Student: A tryptophan sits in a loop of this site, beside an arginine and two aspartates. The target is a helix-turn-helix protein from Cohaesibacter, possibly just one domain of it.

Target: MCDSGHPLQVFMDLKKWKQIEAADALGCAASTISRILKDDRWPPAEMINAVEHLSCGAITFQSFQAYFRNQEAGDAA

Starting antibody Fv: VH: EVQLVESGGGLVQPGGSLRLSCAASGFTFSKYWMSWVRQAPGKGPEWVANIKSDDGDTHYVDSVKGRFTISRDNAKNSLYLQMNSLRAEDTAVYYCAREGKHTYYFAYWGQGTLVTVSS VL: DIQMTQSPSSLSASVGDRVTVTCRASEFTYSLVNWYQQKPGKAPKVLIYAFSLLASGVPSRFSGSGSGTDFTLTISSLQPEDFATYYCQQVYDDTFTFGQGTKLEIK

How should I read the interface?

Tutor: Structures and binding effects alike are computed, with nothing measured. Numbering is sequential along each chain. Binder residues carry HC or LC, for heavy or light chain, and unmarked residues are the target's. Initially, CDR-H3 lies against the loop holding Asp40, Arg41 and Trp42 and the helix bearing Phe68 and Glu72, while the light chain reaches Asn49, Phe61 and Gln65.

Student: What does HC W33E do to the predicted strength of the complex?

Tutor: Nothing notable. In CDR-H1, HC Trp33 packs against Arg41, and glutamate forms a salt bridge with it instead, perhaps an even trade. LC Tyr30 also loses touch with Phe61. The starting design remains the running best.

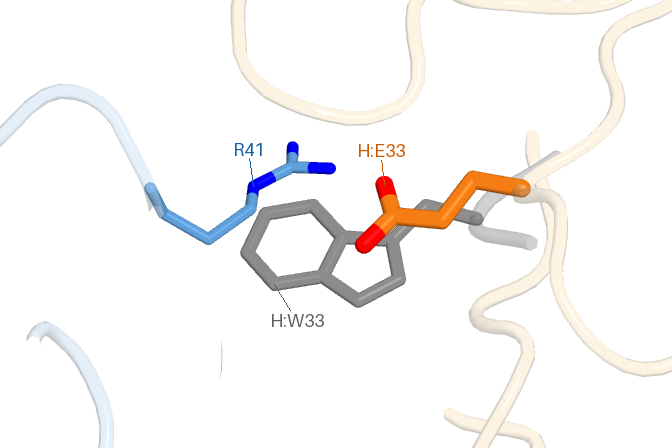
HC W33E beside Arg41, with the old side chain gray, the new one orange and target residues blue. Each close-up shows one of several predicted models, with close polar atoms joined by dashes; the text counts only contacts that most of the models share.

Student: Predicted gain, loss or no change from LC Y30S?

Tutor: Gain, making this the running best. LC Tyr30, in CDR-L1, lies against Ala45, Ile48, Asn49 and Phe61 and hydrogen-bonds to Asn49 and Glu52. Serine only grazes Ala45, and HC Gly100 loses its backbone bond to Arg41. Those losses don't explain a gain, though the bulky ring may fit awkwardly.

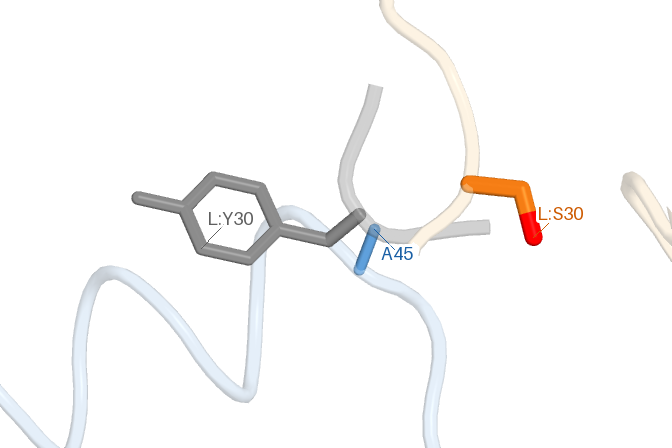
LC Y30S near Ala45, with the old binder laid onto the new pose.

Student: How does HC T103V change affinity for the target?

Tutor: It is predicted to raise it, and the valine is carried forward. HC Thr103, in CDR-H3, rests on Trp42 and Phe68. Valine gives up the hydroxyl's bond to Glu72 but packs against all three residues and keeps the backbone bond. A nonpolar group of similar size plausibly suits these aromatic neighbors better.

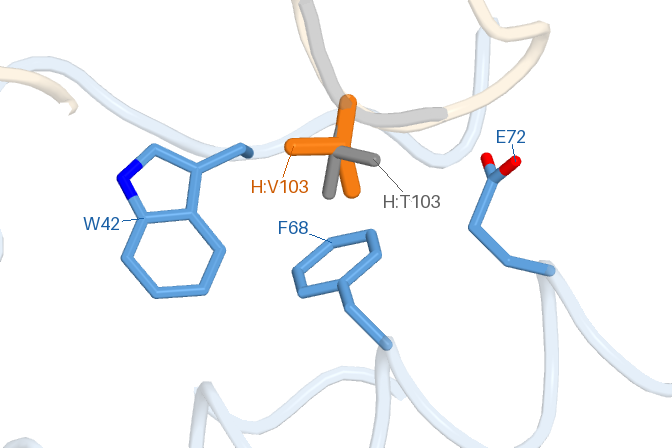
HC T103V among Trp42, Phe68 and Glu72.

Student: Should HC K101R bind worse than the running best?

Tutor: No, the prediction is about the same, so lysine stays. Both residues at this CDR-H3 position lean on Asp75 and bond to Arg41 through the backbone. Arginine adds a backbone bond to Glu72 but brings positive charge close to Arg41, and the effects may cancel.

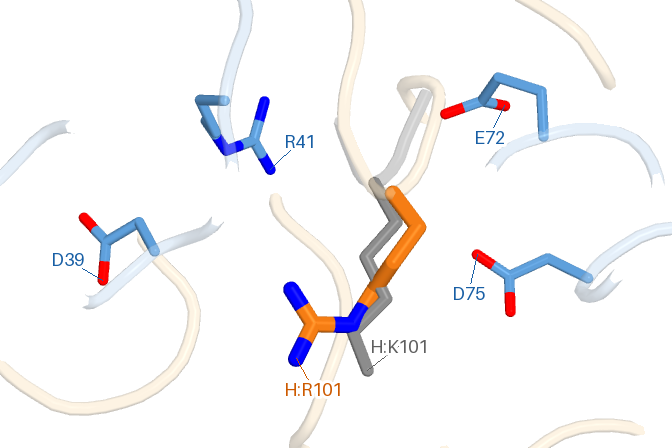
HC K101R with Asp39, Arg41, Glu72 and Asp75.

Student: What does LC F51Y do to the complex's computed strength?

Tutor: Little, and it is not kept. In CDR-L2, either ring packs against Phe61, and the added hydroxyl finds no target partner.

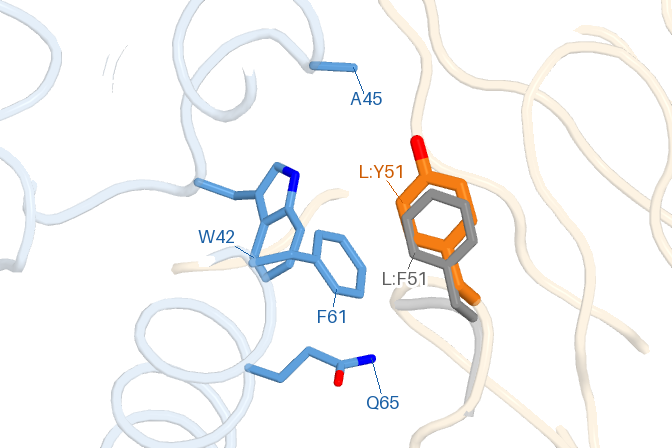
LC F51Y with Trp42, Ala45, Phe61 and Gln65.

Student: Gain, loss or no change from LC L53Y?

Tutor: A large predicted loss, so leucine stays. LC Leu53, also in CDR-L2, sits against Gln65 and Arg69. Tyrosine retains both contacts and adds a hydrogen bond to the Gln65 backbone, so the contacts leave the loss unexplained. The larger, rigid ring may sit poorly against this helix.

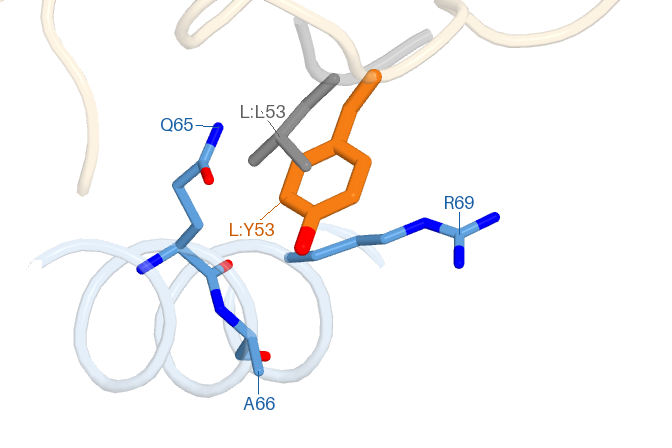
LC L53Y beside Gln65, Ala66 and Arg69.

Student: How does LC S31G change predicted affinity?

Tutor: It probably leaves it unchanged, and is not adopted. LC Ser31, in CDR-L1, has a backbone hydrogen bond to Trp42, whereas glycine merely brushes Ala45. HC Tyr104 gains packing on Trp42, which might compensate.

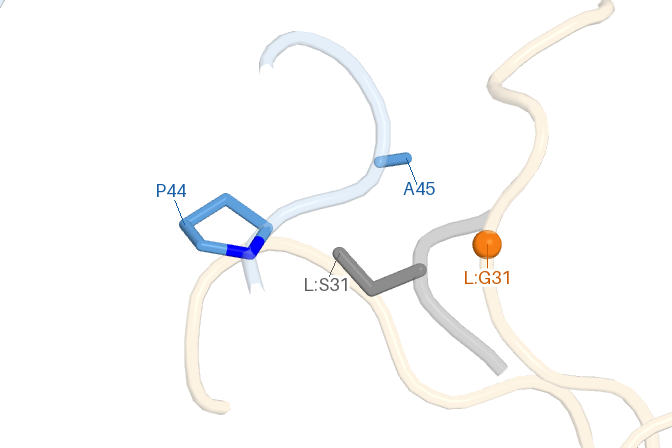
LC S31G near Pro44 and Ala45.

Student: Should HC H102Y, HC V103I, HC Y104P and LC S31G together bind worse than the running best?

Tutor: Yes, worse in the model, so none is carried forward. In CDR-H3, HC His102 hydrogen-bonds to Asp40 and Asp75. Tyrosine keeps the packing and the backbone bonds to Trp42 and Glu72, but loses those aspartate bonds. Isoleucine makes valine's contacts, proline largely lets go of Arg41, and glycine loses the Trp42 bond.

Elsewhere, HC Lys101 gains a salt bridge to Asp75, while HC Tyr105 loses its bond to Glu72 and LC Tyr49 its packing there. The lost histidine bonds are a plausible cause, but this design cannot isolate them.

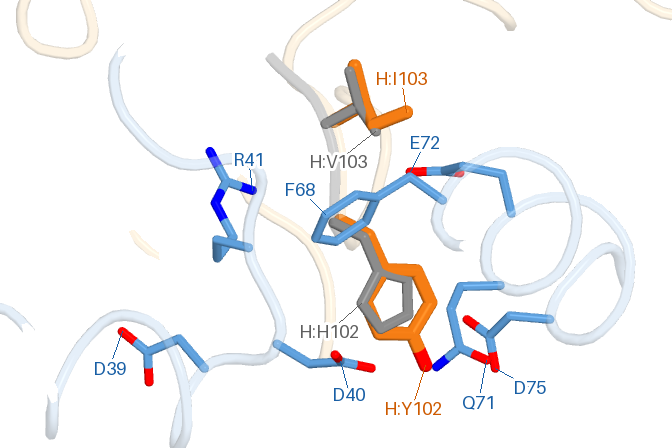
HC H102Y and HC V103I with Asp40, Phe68, Gln71, Glu72 and Asp75.

Student: What do HC W33Y, HC K101R, LC S30G and LC S52D do to the complex's strength?

Tutor: Nothing notable is predicted, and the running best stands. Tyrosine takes over the packing on Arg41, arginine again adds a backbone bond to Glu72, and glycine grazes Ala45 as serine does. In CDR-L2, aspartate preserves serine's hydrogen bond to Gln65. LC Tyr92 gains a bond to Glu46, but mostly the same contacts are made by different residues.

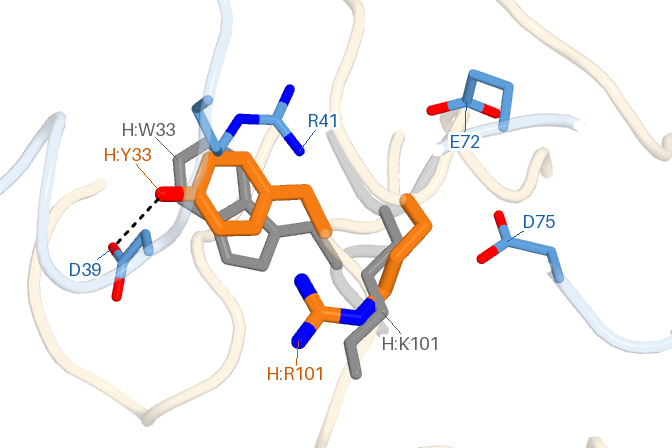
HC K101R and HC W33Y with Asp39, Arg41, Glu72 and Asp75.

Student: Gain, loss or no change from HC D54H?

Tutor: No predicted change, so aspartate stays. Neither residue at this CDR-H2 position holds a steady contact with the target here.

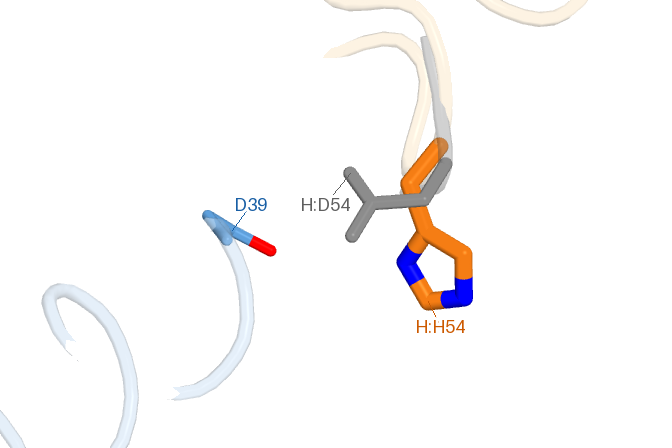
HC D54H near Asp39.

Student: How does LC Y92A change affinity?

Tutor: It is expected to leave it unchanged, and is not kept. LC Tyr92, in CDR-L3, has no lasting target contact in the running best, nor does alanine, so removing the ring seems to cost little.

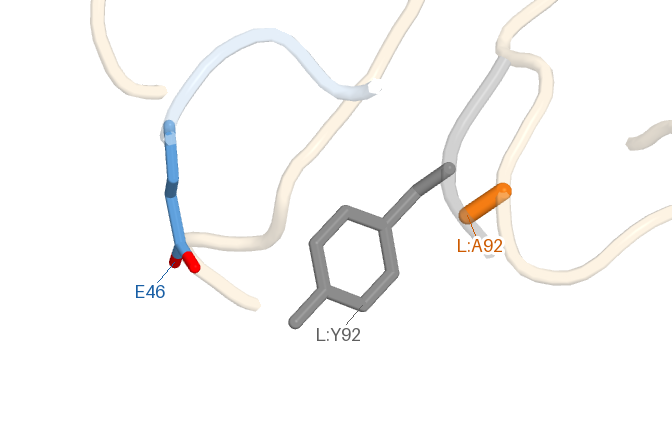
LC Y92A near Glu46.

Student: Should HC K101G, LC S31Y, LC S52L and LC L53V together bind worse than the running best?

Tutor: Yes, they are predicted to, and all are dropped. Glycine bonds through its backbone to Arg41 and Glu72 but loses lysine's packing on Asp75. Tyrosine exchanges the Trp42 bond for contact with Phe61. Leucine replaces a hydrogen bond to Gln65 with packing, and the shorter valine keeps Arg69 but misses Gln65. A weaker hold on Gln65 could contribute, though no substitution can be singled out.

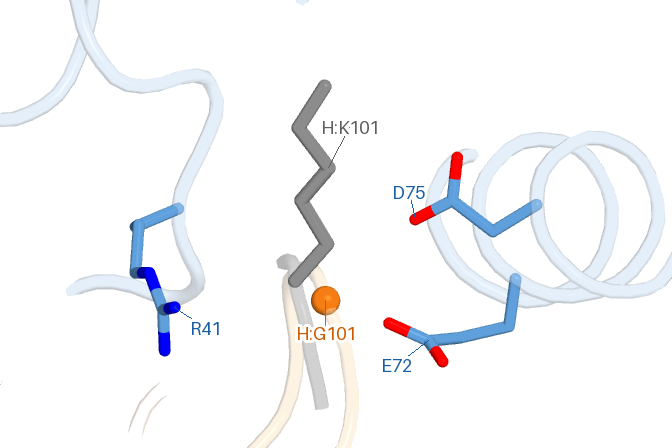
HC K101G with Arg41, Glu72 and Asp75.

Student: What does HC W33F do to the modelled strength of the complex?

Tutor: Nothing notable, so it is set aside. Phenylalanine lies against Arg41 just as tryptophan does. Given that glutamate also serves, this position appears tolerant.

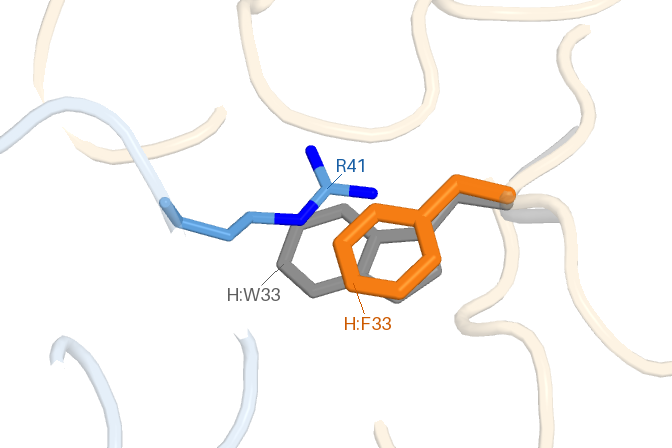
HC W33F beside Arg41.

Student: Gain, loss or no change from LC S31V?

Tutor: No change in the prediction, and serine stays. Valine touches Phe61 and forgoes the backbone bond to Trp42. As with glycine, that bond looks dispensable.

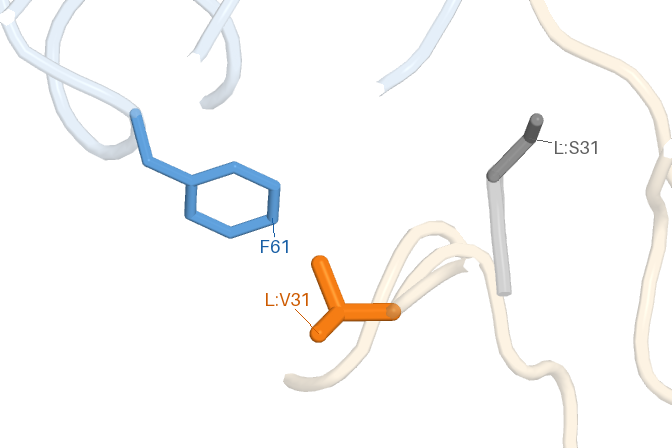
LC S31V beside Phe61, with the old binder laid onto the new pose.

Student: How do HC V103W, LC L32M, LC Y49S and LC F51I change affinity?

Tutor: They are predicted to lower it greatly, and none is kept. Tryptophan retains valine's packing partners and reaches Arg69, but loses the backbone bond to Glu72. Serine removes the framework tyrosine's packing on Glu72, and HC Tyr105 loses its packing there too. Methionine in CDR-L1 still touches Trp42, isoleucine still touches Phe61, and HC Tyr104 gains contact with Trp42. An oversized side chain may disrupt the fit around Glu72, but the substitutions cannot be separated.

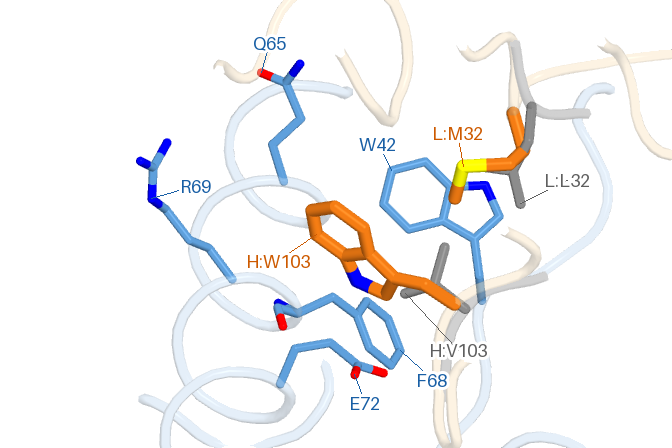
HC V103W and LC L32M with Trp42, Gln65, Phe68, Arg69 and Glu72.

Student: Should LC Y92F bind worse than the running best?

Tutor: No, predicted binding is about the same, and tyrosine stays. Neither ring steadily engages the target here, consistent with the alanine result.

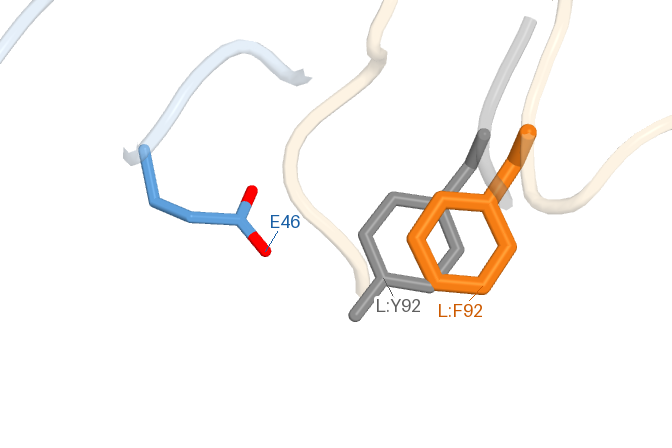
LC Y92F near Glu46.

Student: What does LC F51W do to the complex's predicted strength?

Tutor: Nothing notable, so the running best stands. Tryptophan rests on Phe61 like phenylalanine and tyrosine, and its extra size earns no new partner.

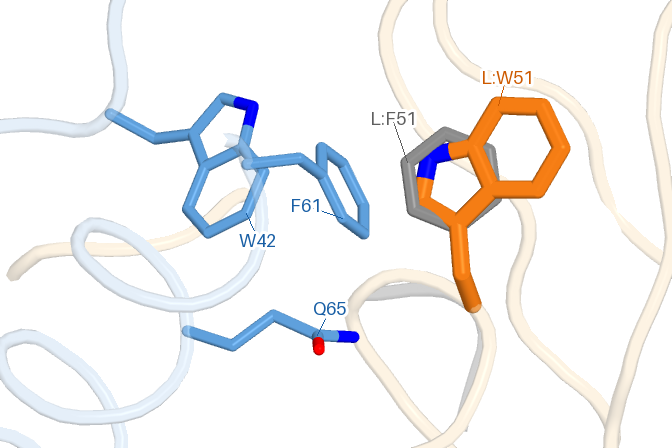
LC F51W with Trp42, Phe61 and Gln65.

Student: Gain, loss or no change from HC W33Y, HC Y104P, HC A107K and LC S30K?

Tutor: A predicted gain, and all four are carried forward. Tyrosine keeps the Arg41 packing and adds a hydrogen bond to Asp39. Proline packs on Trp42, whereas HC Tyr104 lies on Arg41. In CDR-H3, HC Lys107 forms a salt bridge to Asp75, which alanine does not reach. LC Lys30 lies along Asn49 and pairs with Glu52, where serine only grazes Ala45.

Elsewhere, HC Tyr32 and HC Arg98 also engage Asp75, and HC Asp54 forms a salt bridge to Arg35. HC His102 loses its Asp75 bond and Glu72 packing. Better charge pairing is a reasonable inference, but credit belongs to the set: HC W33Y also appears in a neutral design, and HC Y104P in a losing one.

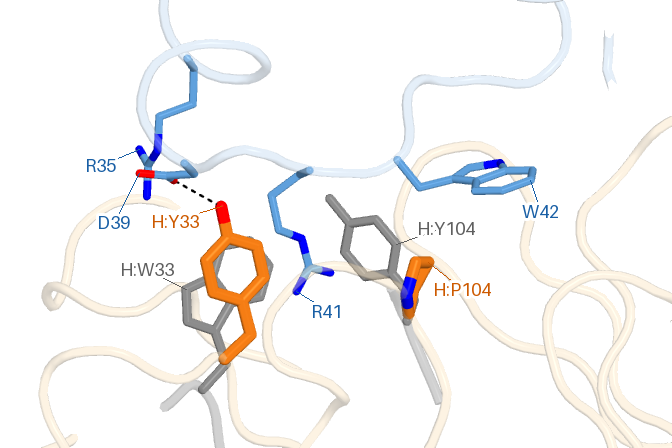
HC W33Y and HC Y104P with Arg35, Asp39, Arg41 and Trp42.

Student: Which design is best overall?

Tutor: That last one, with a confidently modelled interface and far better predicted binding than the start. It carries HC W33Y, HC T103V, HC Y104P, HC A107K and LC Y30K.

Final design: VH: EVQLVESGGGLVQPGGSLRLSCAASGFTFSKYYMSWVRQAPGKGPEWVANIKSDDGDTHYVDSVKGRFTISRDNAKNSLYLQMNSLRAEDTAVYYCAREGKHVPYFKYWGQGTLVTVSS VL: DIQMTQSPSSLSASVGDRVTVTCRASEFTKSLVNWYQQKPGKAPKVLIYAFSLLASGVPSRFSGSGSGTDFTLTISSLQPEDFATYYCQQVYDDTFTFGQGTKLEIK

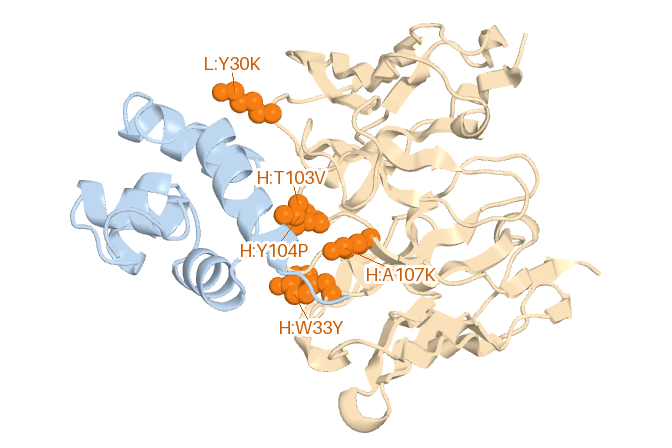
The whole final complex, with the target pale blue, the binder pale orange and side chains that differ from the start as orange spheres.

Student: So what does this target want from a binder?

Tutor: The predictions favor a CDR-H3 whose backbone bonds to Arg41, Trp42 and Glu72, with histidine at HC 102 facing Asp40 and a compact nonpolar valine at HC 103 against Phe68. HC Tyr105 and LC Tyr49 support Glu72, while HC Pro104 and LC Leu32 cover Trp42. Along the helix, they favor leucine at LC 53 and, less certainly, a hydrogen-bonding residue at LC 52 for Gln65. Any of the three aromatics serves at LC 51 against Phe61.

At the edges, they favor lysines at HC 107 and LC 30 facing Asp75 and Glu52, with tyrosine at HC 33, although that evidence comes as a package. Substitutions made alone at HC 33, HC 54, HC 101, LC 31 and LC 92 matter little.

They argue against tyrosine at LC 30 and especially LC 53, even though it makes more contacts than the favored residues. More tentatively, they disfavor replacing HC His102, putting tryptophan at HC 103 or stripping away the packing around Glu72.